# Fitting a nanobody to a Collinsella plasmid stabilization protein

This site on a Collinsella plasmid stabilization protein poses a mixed chemical problem. A helix crowded with glutamates and arginines runs into a patch of leucines and tyrosines, so one binder faces negative, positive and oily surfaces side by side.

Target sequence: MAYRVYFANSVLDFIDEHVTSERVFERIEAYRELLESYPYLGAAYDPEYAAAQPPIPCRRLPIPDTPFTMYYAVDDEAQAVNVFYLDFSAANPRYRFRYLD

Starting nanobody: QVQLVESGGGLVQAGGSLRLSCAASGFTDPIVYVYWYRQAPGKEREWVAAINWDGGRTRYADSVKGRFTISRDNAKNTVYLQMNSLKPEDTAVYYCNVFTISPRLEISEYWGQGTQVTVSA

This is the structural model for those sequences.
Amino acid sequence: MAYRVYFANSVLDFIDEHVTSERVFERIEAYRELLESYPYLGAAYDPEYAAAQPPIPCRRLPIPDTPFTMYYAVDDEAQAVNVFYLDFSAANPRYRFRYLD
Amino acid sequence: QVQLVESGGGLVQAGGSLRLSCAASGFTDPIVYVYWYRQAPGKEREWVAAINWDGGRTRYADSVKGRFTISRDNAKNTVYLQMNSLKPEDTAVYYCNVFTISPRLEISEYWGQGTQVTVSA
């Protein structure tokens, strides 16, 4: 059963600005493709994490061998995954979720 | 025991072709992605090609696009890299890199020991 996986426009903008390596771009795309088959690959984001509250319940997926972490929501009824945020894994959580569509 | 065995490397003249193989055995979890990387002496390891195991989708580094083709044989659990129009700049040790996913959704990464490709002028 395959899910449709969407990148929000703000995520595409982030990629255009920060991703300059063919290898890193390929790795991000590989993980987008994995989410089509494995939408629960990422860990549930702790909704009690006071430093950084997401705009919606979501999952967190660090992308190996890249400096980036993907944040996404799963809609099982629609069989869709919305990757709505992408940021540096080491970024200060205080600024997490500051850019959105 | 998990094993990745690369083969098919060797010495070839510029303009020639080689076919590399990466045979995977002993894996208990399904393979989800396979990569080819290469490393020339004194250089950083460089991504060459990728294949999504289930969908067969492929991607290539710009330096090899149009000359190299990654493919798979599911029955043999083997990935290939067909290398055409070889150039001296393609001289490197080539590594396969395999990703698996467990029933607990844990990704594991495996590397072969590499096979040498030497392209003479």

Every structure and outcome here comes from a computed model of the interface, and none is measured. Numbering is sequential along each chain and follows no antibody scheme. Residues belong to the nanobody unless marked as the target's. Each design is made from, and compared with, the template, meaning the best design so far.

## The helix face and the neighbouring aromatic patch

Would changing Tyr35 to Asn and Ile107 to Leu hurt the nanobody's grip?

Result: Yes, predicted binding is far weaker. In the template, CDR1's Tyr35 hydrogen-bonds to target Glu26, while CDR3's Ile107 grazes target Tyr31, Leu34 and Leu41. The variant cannot be placed reliably, so its contacts offer no explanation.

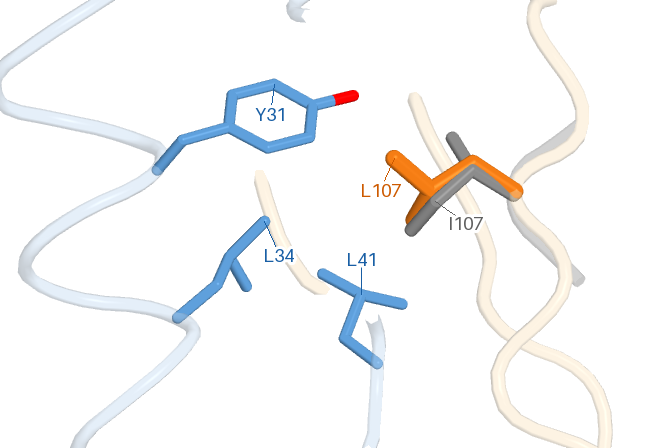
Ile107 to Leu, overlaid on the template's pose, with the old side chain gray, the new one orange, and target Tyr31, Leu34 and Leu41 blue. Only one of the repeated predictions is pictured each time, with dashes for its possible hydrogen bonds; a bond that most other predictions lack is treated as absent in the text.

What is the expected outcome of Ala50 to Thr with Asn97 to Glu?

Result: Predicted binding improves, and both edits enter the template. In CDR2, Thr50 adds a hydrogen bond to target Glu26, which alanine only rests against. In CDR3, Glu97 turns a faint contact with target Arg27 into a salt bridge. Either polar pairing could explain the gain.

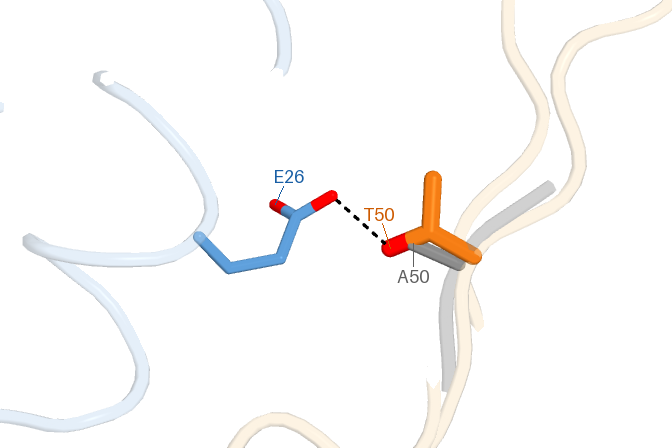
Ala50 to Thr beside target Glu26.

True or false: Leu105 to Tyr with Ile107 to Ser would boost affinity?

Result: False; predicted affinity falls sharply. Tyr105 keeps leucine's partners, target Tyr38, Tyr40 and Leu41, but Ser107 gives up isoleucine's packing against target Leu41. A small polar group probably suits this oily patch poorly, though the tyrosine may share the blame.

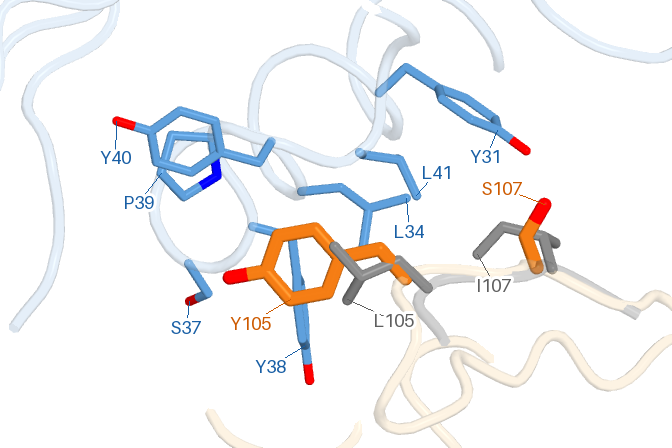
Leu105 to Tyr and Ile107 to Ser near target Tyr31, Tyr38, Tyr40 and Leu41.

Does Tyr33 to Leu with Thr50 to Ala make the association less stable?

Result: Yes, the modelled association is much less stable. Tyr33 hydrogen-bonds to target Glu33 and the backbone of target Ala30, and lies against target Ala30 and Leu34. Leucine retains only the packing on that alanine. Ala50 loses threonine's hold on target Glu26, so both edits may contribute.

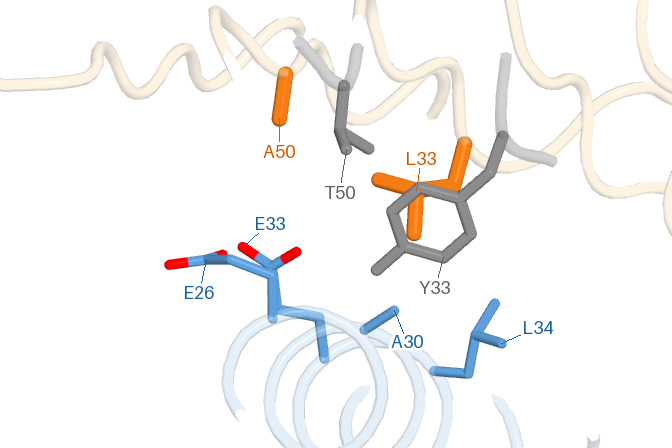
Tyr33 to Leu and Thr50 to Ala with target Glu26, Ala30, Glu33 and Leu34.

Does Tyr33 to Met with Phe99 to Ile cost any binding?

Result: No, it gains predicted binding, and both edits are carried forward. Met33 gives up tyrosine's hydrogen bonds but still covers target Ala30 and Leu34, suggesting that nonpolar coverage suffices here. Ile99 sits more lightly on target Arg27 and Tyr31 than phenylalanine does, while Val32 gains contact with target Tyr38 and Ile101 with target Leu41. Neither edit can be credited alone.

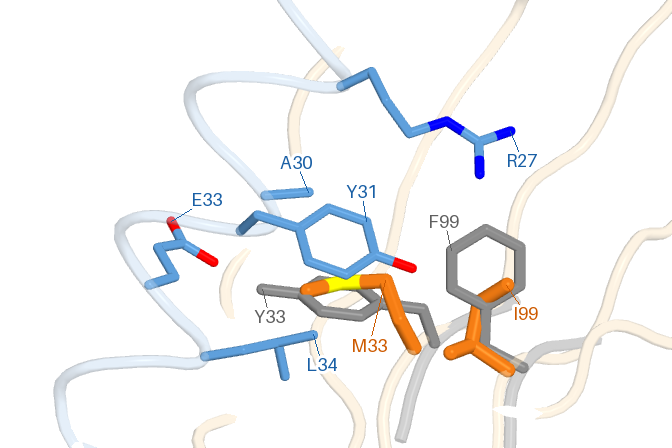
Tyr33 to Met and Phe99 to Ile near target Arg27, Ala30, Tyr31 and Leu34.

## The acidic ridge and the end of the helix

If we order Arg57 to Met with Ile101 to Val, should we expect better or worse binding?

Result: Worse; predicted binding drops steeply. Met57 still touches target Glu33 but cannot make arginine's salt bridges to target Glu33 and Glu36. Val101 keeps isoleucine's partners, target Tyr38 and Leu41, making the lost charge the likelier cause.

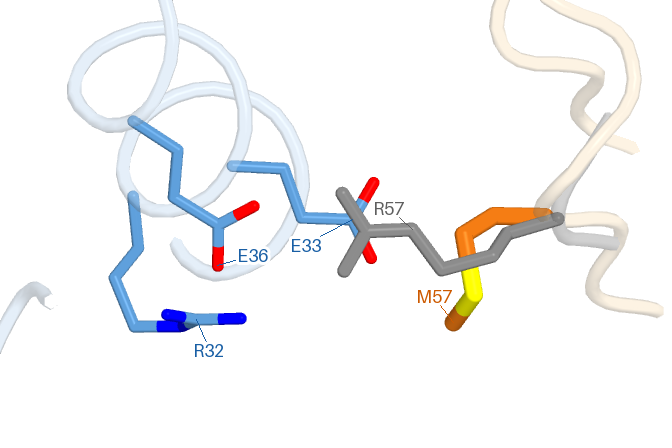
Arg57 to Met facing target Arg32, Glu33 and Glu36.

Would Ile101 to Leu loosen the nanobody's hold?

Result: Yes, it is predicted to weaken binding. Both isomers pack against target Tyr38 and Leu41, so the contacts do not explain the loss. Isoleucine's branching may simply fit better.

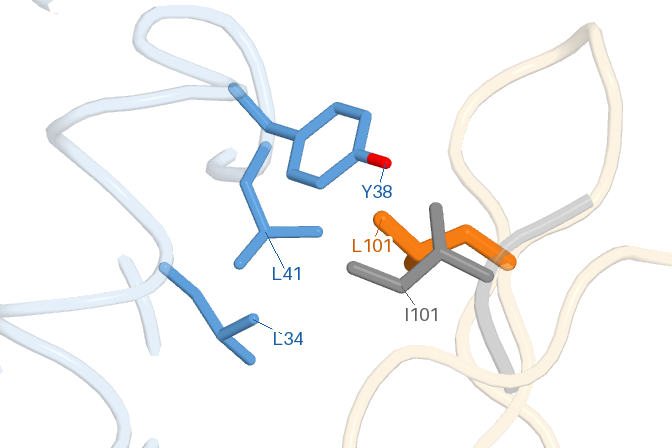
Ile101 to Leu among target Leu34, Tyr38 and Leu41.

How should Arg57 to Asn with Arg59 to Asn compare with the template?

Result: Predicted binding is badly impaired, and no dependable pose emerges. The template's Arg57 pairs with target Glu33 and Glu36, and its Arg59 with target Glu26 and Glu33. Short, neutral asparagines presumably lack the reach and charge to replace them.

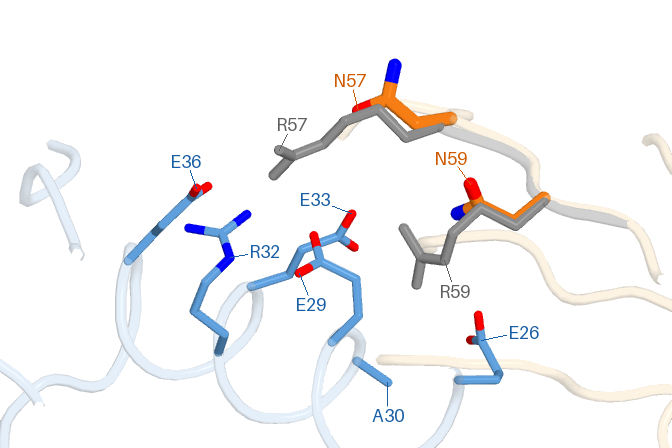
Arg57 to Asn and Arg59 to Asn, overlaid on the template's pose, near target Glu26, Glu29, Glu33 and Glu36.

True or false: Arg57 to Lys would raise affinity?

Result: False; predicted affinity stays about level, and the template keeps arginine. Lysine retains the salt bridge to target Glu33 and loses the one to target Glu36. Both side chains sit near the like charge of target Arg32. A positive charge that reaches target Glu33 seems sufficient.

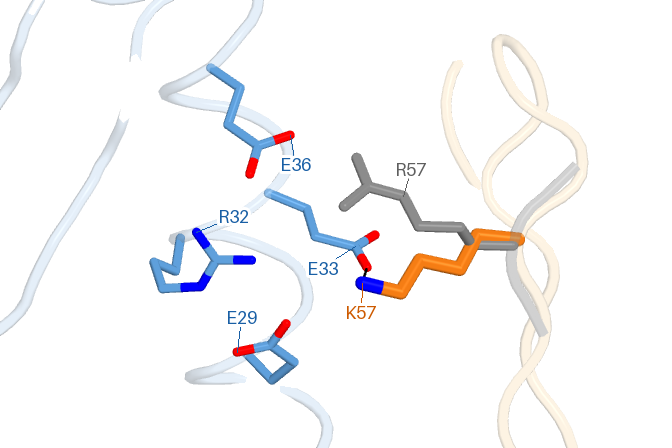
Arg57 to Lys with target Glu29, Arg32, Glu33 and Glu36.

Does Asp54 to Ile destabilize the complex?

Result: No, computed stability is about the same, and the edit is not kept. Aspartate only brushes target Ser37, and isoleucine brushes target Ser37 and Tyr38. This CDR2 position appears too peripheral for the change to matter.

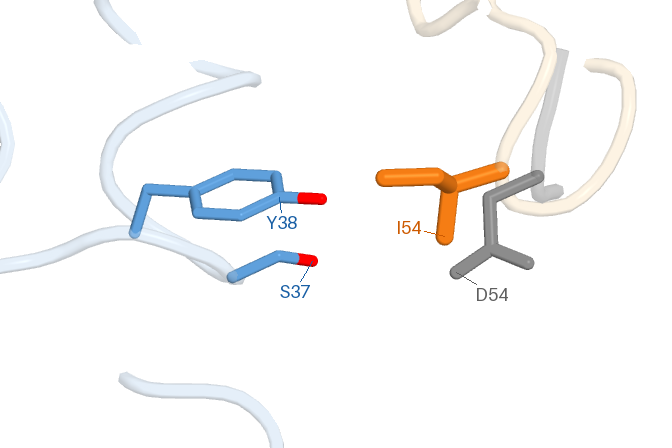
Asp54 to Ile beside target Ser37 and Tyr38.

## CDR1 against the middle of the helix

Does Tyr35 to Arg with Leu105 to Ile cost anything in binding?

Result: Yes, much of the predicted binding is lost. Arg35 gains a salt bridge to target Glu26, but brings its charge close to target Arg27 and loses tyrosine's contact with target Ala30. Ile105 keeps target Leu41 while trading target Tyr40 for Tyr38. Repulsion, altered packing or both may outweigh the new bridge.

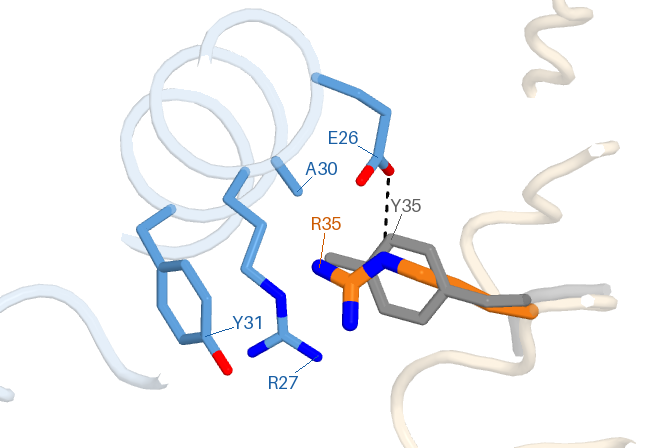
Tyr35 to Arg facing target Glu26, Arg27, Ala30 and Tyr31.

Would a design with Met33 to Phe and Ile101 to Leu bind better or worse?

Result: Worse; predicted binding drops. Phe33 covers target Ala30 and Leu34 as methionine does, while Leu101 keeps target Tyr38 but loses target Leu41. Since Leu101 is also unfavorable alone, phenylalanine need not be at fault.

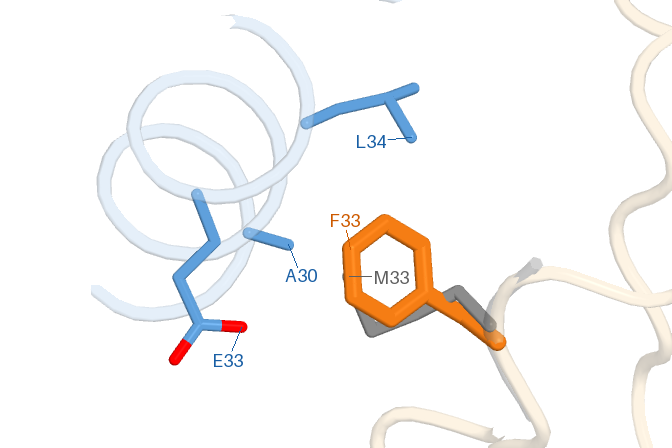
Met33 to Phe near target Ala30, Glu33 and Leu34.

Would Tyr35 to Leu hurt the grip on the target?

Result: No, predicted binding improves, and Leu35 joins the template. Tyrosine presses on target Glu26, Arg27 and Ala30, whereas leucine only skims the glutamate. Meanwhile Arg59 gains a salt bridge to target Glu29, and Ile99 and Ile107 settle against target Tyr31. The smaller side chain may let its neighbours seat better.

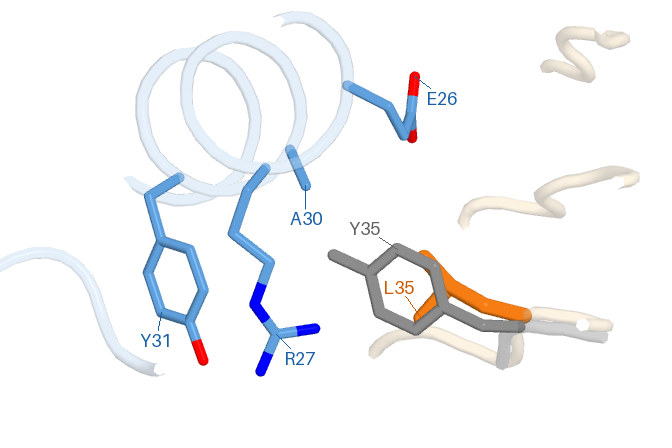
Tyr35 to Leu with target Glu26, Arg27, Ala30 and Tyr31.

## CDR3 and the rim of the site

What should we expect from Asp54 to Ile with Ile99 to Leu?

Result: Predicted binding is comparable, so the template stands. Ile54 rests on target Tyr38, where aspartate only approaches target Ser37, while Leu99 loosens the contact with target Tyr31. Both changes may simply be minor.

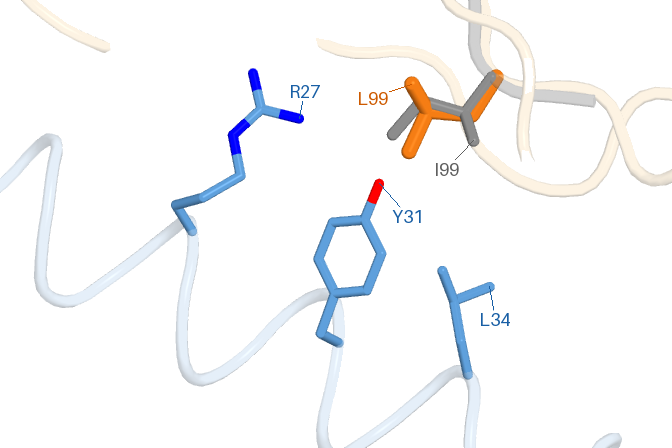
Ile99 to Leu near target Arg27, Tyr31 and Leu34.

True or false: Glu97 to Tyr with Leu105 to Pro would increase affinity?

Result: False; predicted affinity goes far down, and the nanobody shifts position. Tyr97 replaces the salt bridge to target Arg27 with a hydrogen bond and packing. Pro105 keeps target Leu41 but loses target Tyr40. The missing charge or proline's constraint on the loop could be responsible.

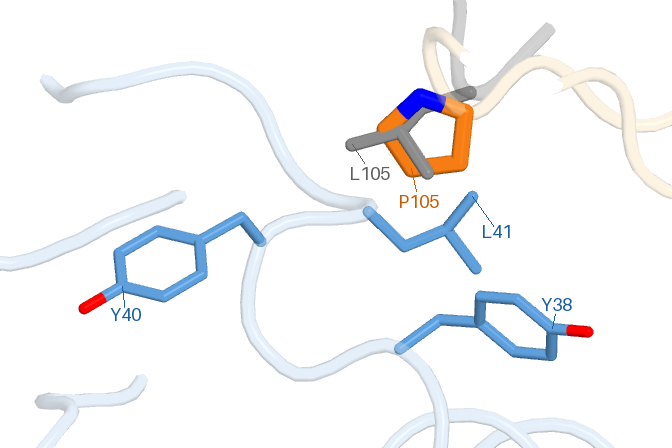
Leu105 to Pro beside target Tyr38, Tyr40 and Leu41.

Does Asp54 to Ile with Arg57 to Lys make the complex less stable?

Result: No, modelled stability is about the same, and neither edit is adopted. Position 54 remains at the fringe, and Lys57 keeps the bridge to target Glu33 while losing target Glu36. This agrees with each edit's behaviour alone.

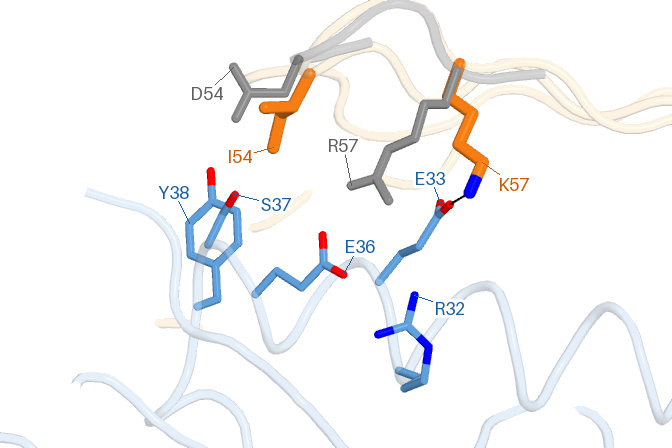
Asp54 to Ile and Arg57 to Lys near target Glu33, Glu36, Ser37 and Tyr38.

Is there a binding cost to Val32 to Leu with Glu97 to Asn?

Result: Yes, predicted binding weakens. Leu32 keeps valine's partners, target Leu34 and Tyr38, but Asn97 offers target Arg27 a hydrogen bond in place of a salt bridge. The lost charge is a plausible cause, although leucine's extra bulk may contribute.

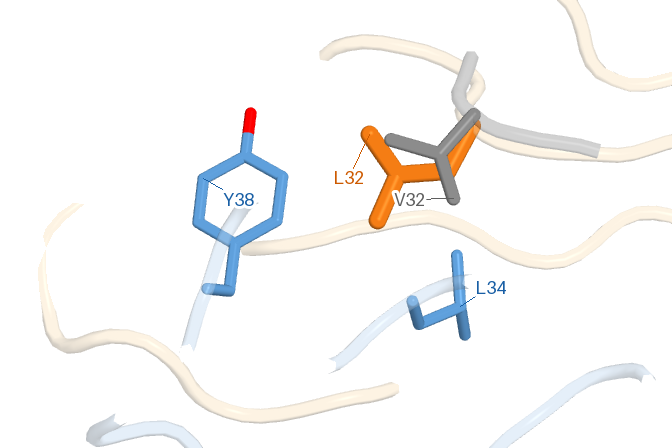
Val32 to Leu against target Leu34 and Tyr38.

If we order Ile99 to Leu alone, will it bind better or worse?

Result: Neither; predicted binding is about the same, and Ile99 stays. Isoleucine packs against target Tyr31, whereas leucine only grazes target Arg27, Tyr31 and Leu34. Close packing here appears dispensable.

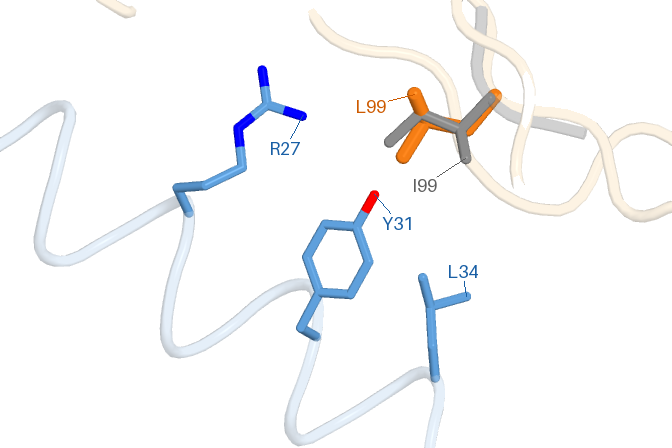
Ile99 to Leu with target Arg27, Tyr31 and Leu34.

## The whole interface

The best design carries Tyr33 to Met, Tyr35 to Leu, Ala50 to Thr, Asn97 to Glu and Phe99 to Ile. Its predicted binding is far better than the starting nanobody's, and its interface is modelled with confidence.

Final sequence: QVQLVESGGGLVQAGGSLRLSCAASGFTDPIVMVLWYRQAPGKEREWVATINWDGGRTRYADSVKGRFTISRDNAKNTVYLQMNSLKPEDTAVYYCEVITISPRLEISEYWGQGTQVTVSA

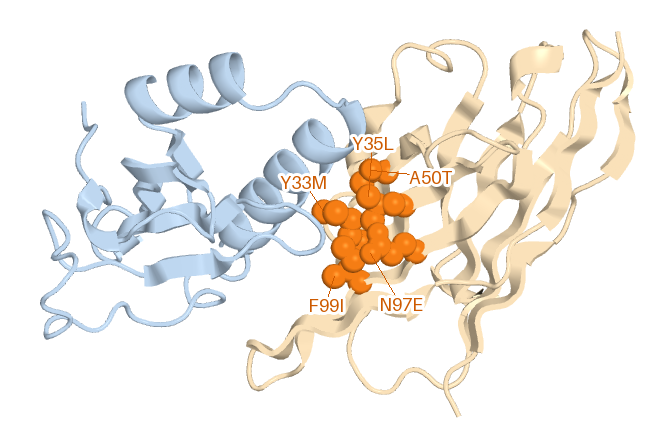
The final complex, with the target pale blue, the nanobody pale orange and the side chains that differ from the start as orange spheres.

Along the helix, the predictions favor matched charges: arginine or lysine at 57 for target Glu33, Arg59 for target Glu26, Glu29 and Glu33, and Glu97 for target Arg27. Thr50 and Asn52 add hydrogen bonds, while framework Tyr37 and Trp47, never varied, rest against target Arg23.

Toward the aromatic patch, they favor nonpolar side chains: Val32 and Met33 over target Leu34, and Ile101, Leu105 and Ile107 around target Leu41. Leucine is preferred to tyrosine at 35 despite touching less, while 54 accepts aspartate or isoleucine and 99 accepts isoleucine or leucine.

The predictions argue against leucine at 101. With less certainty, because these edits come in pairs, they also disfavor removing the charges at 57, 59 and 97, placing asparagine or arginine at 35, replacing Leu105, and putting a small polar residue at 107.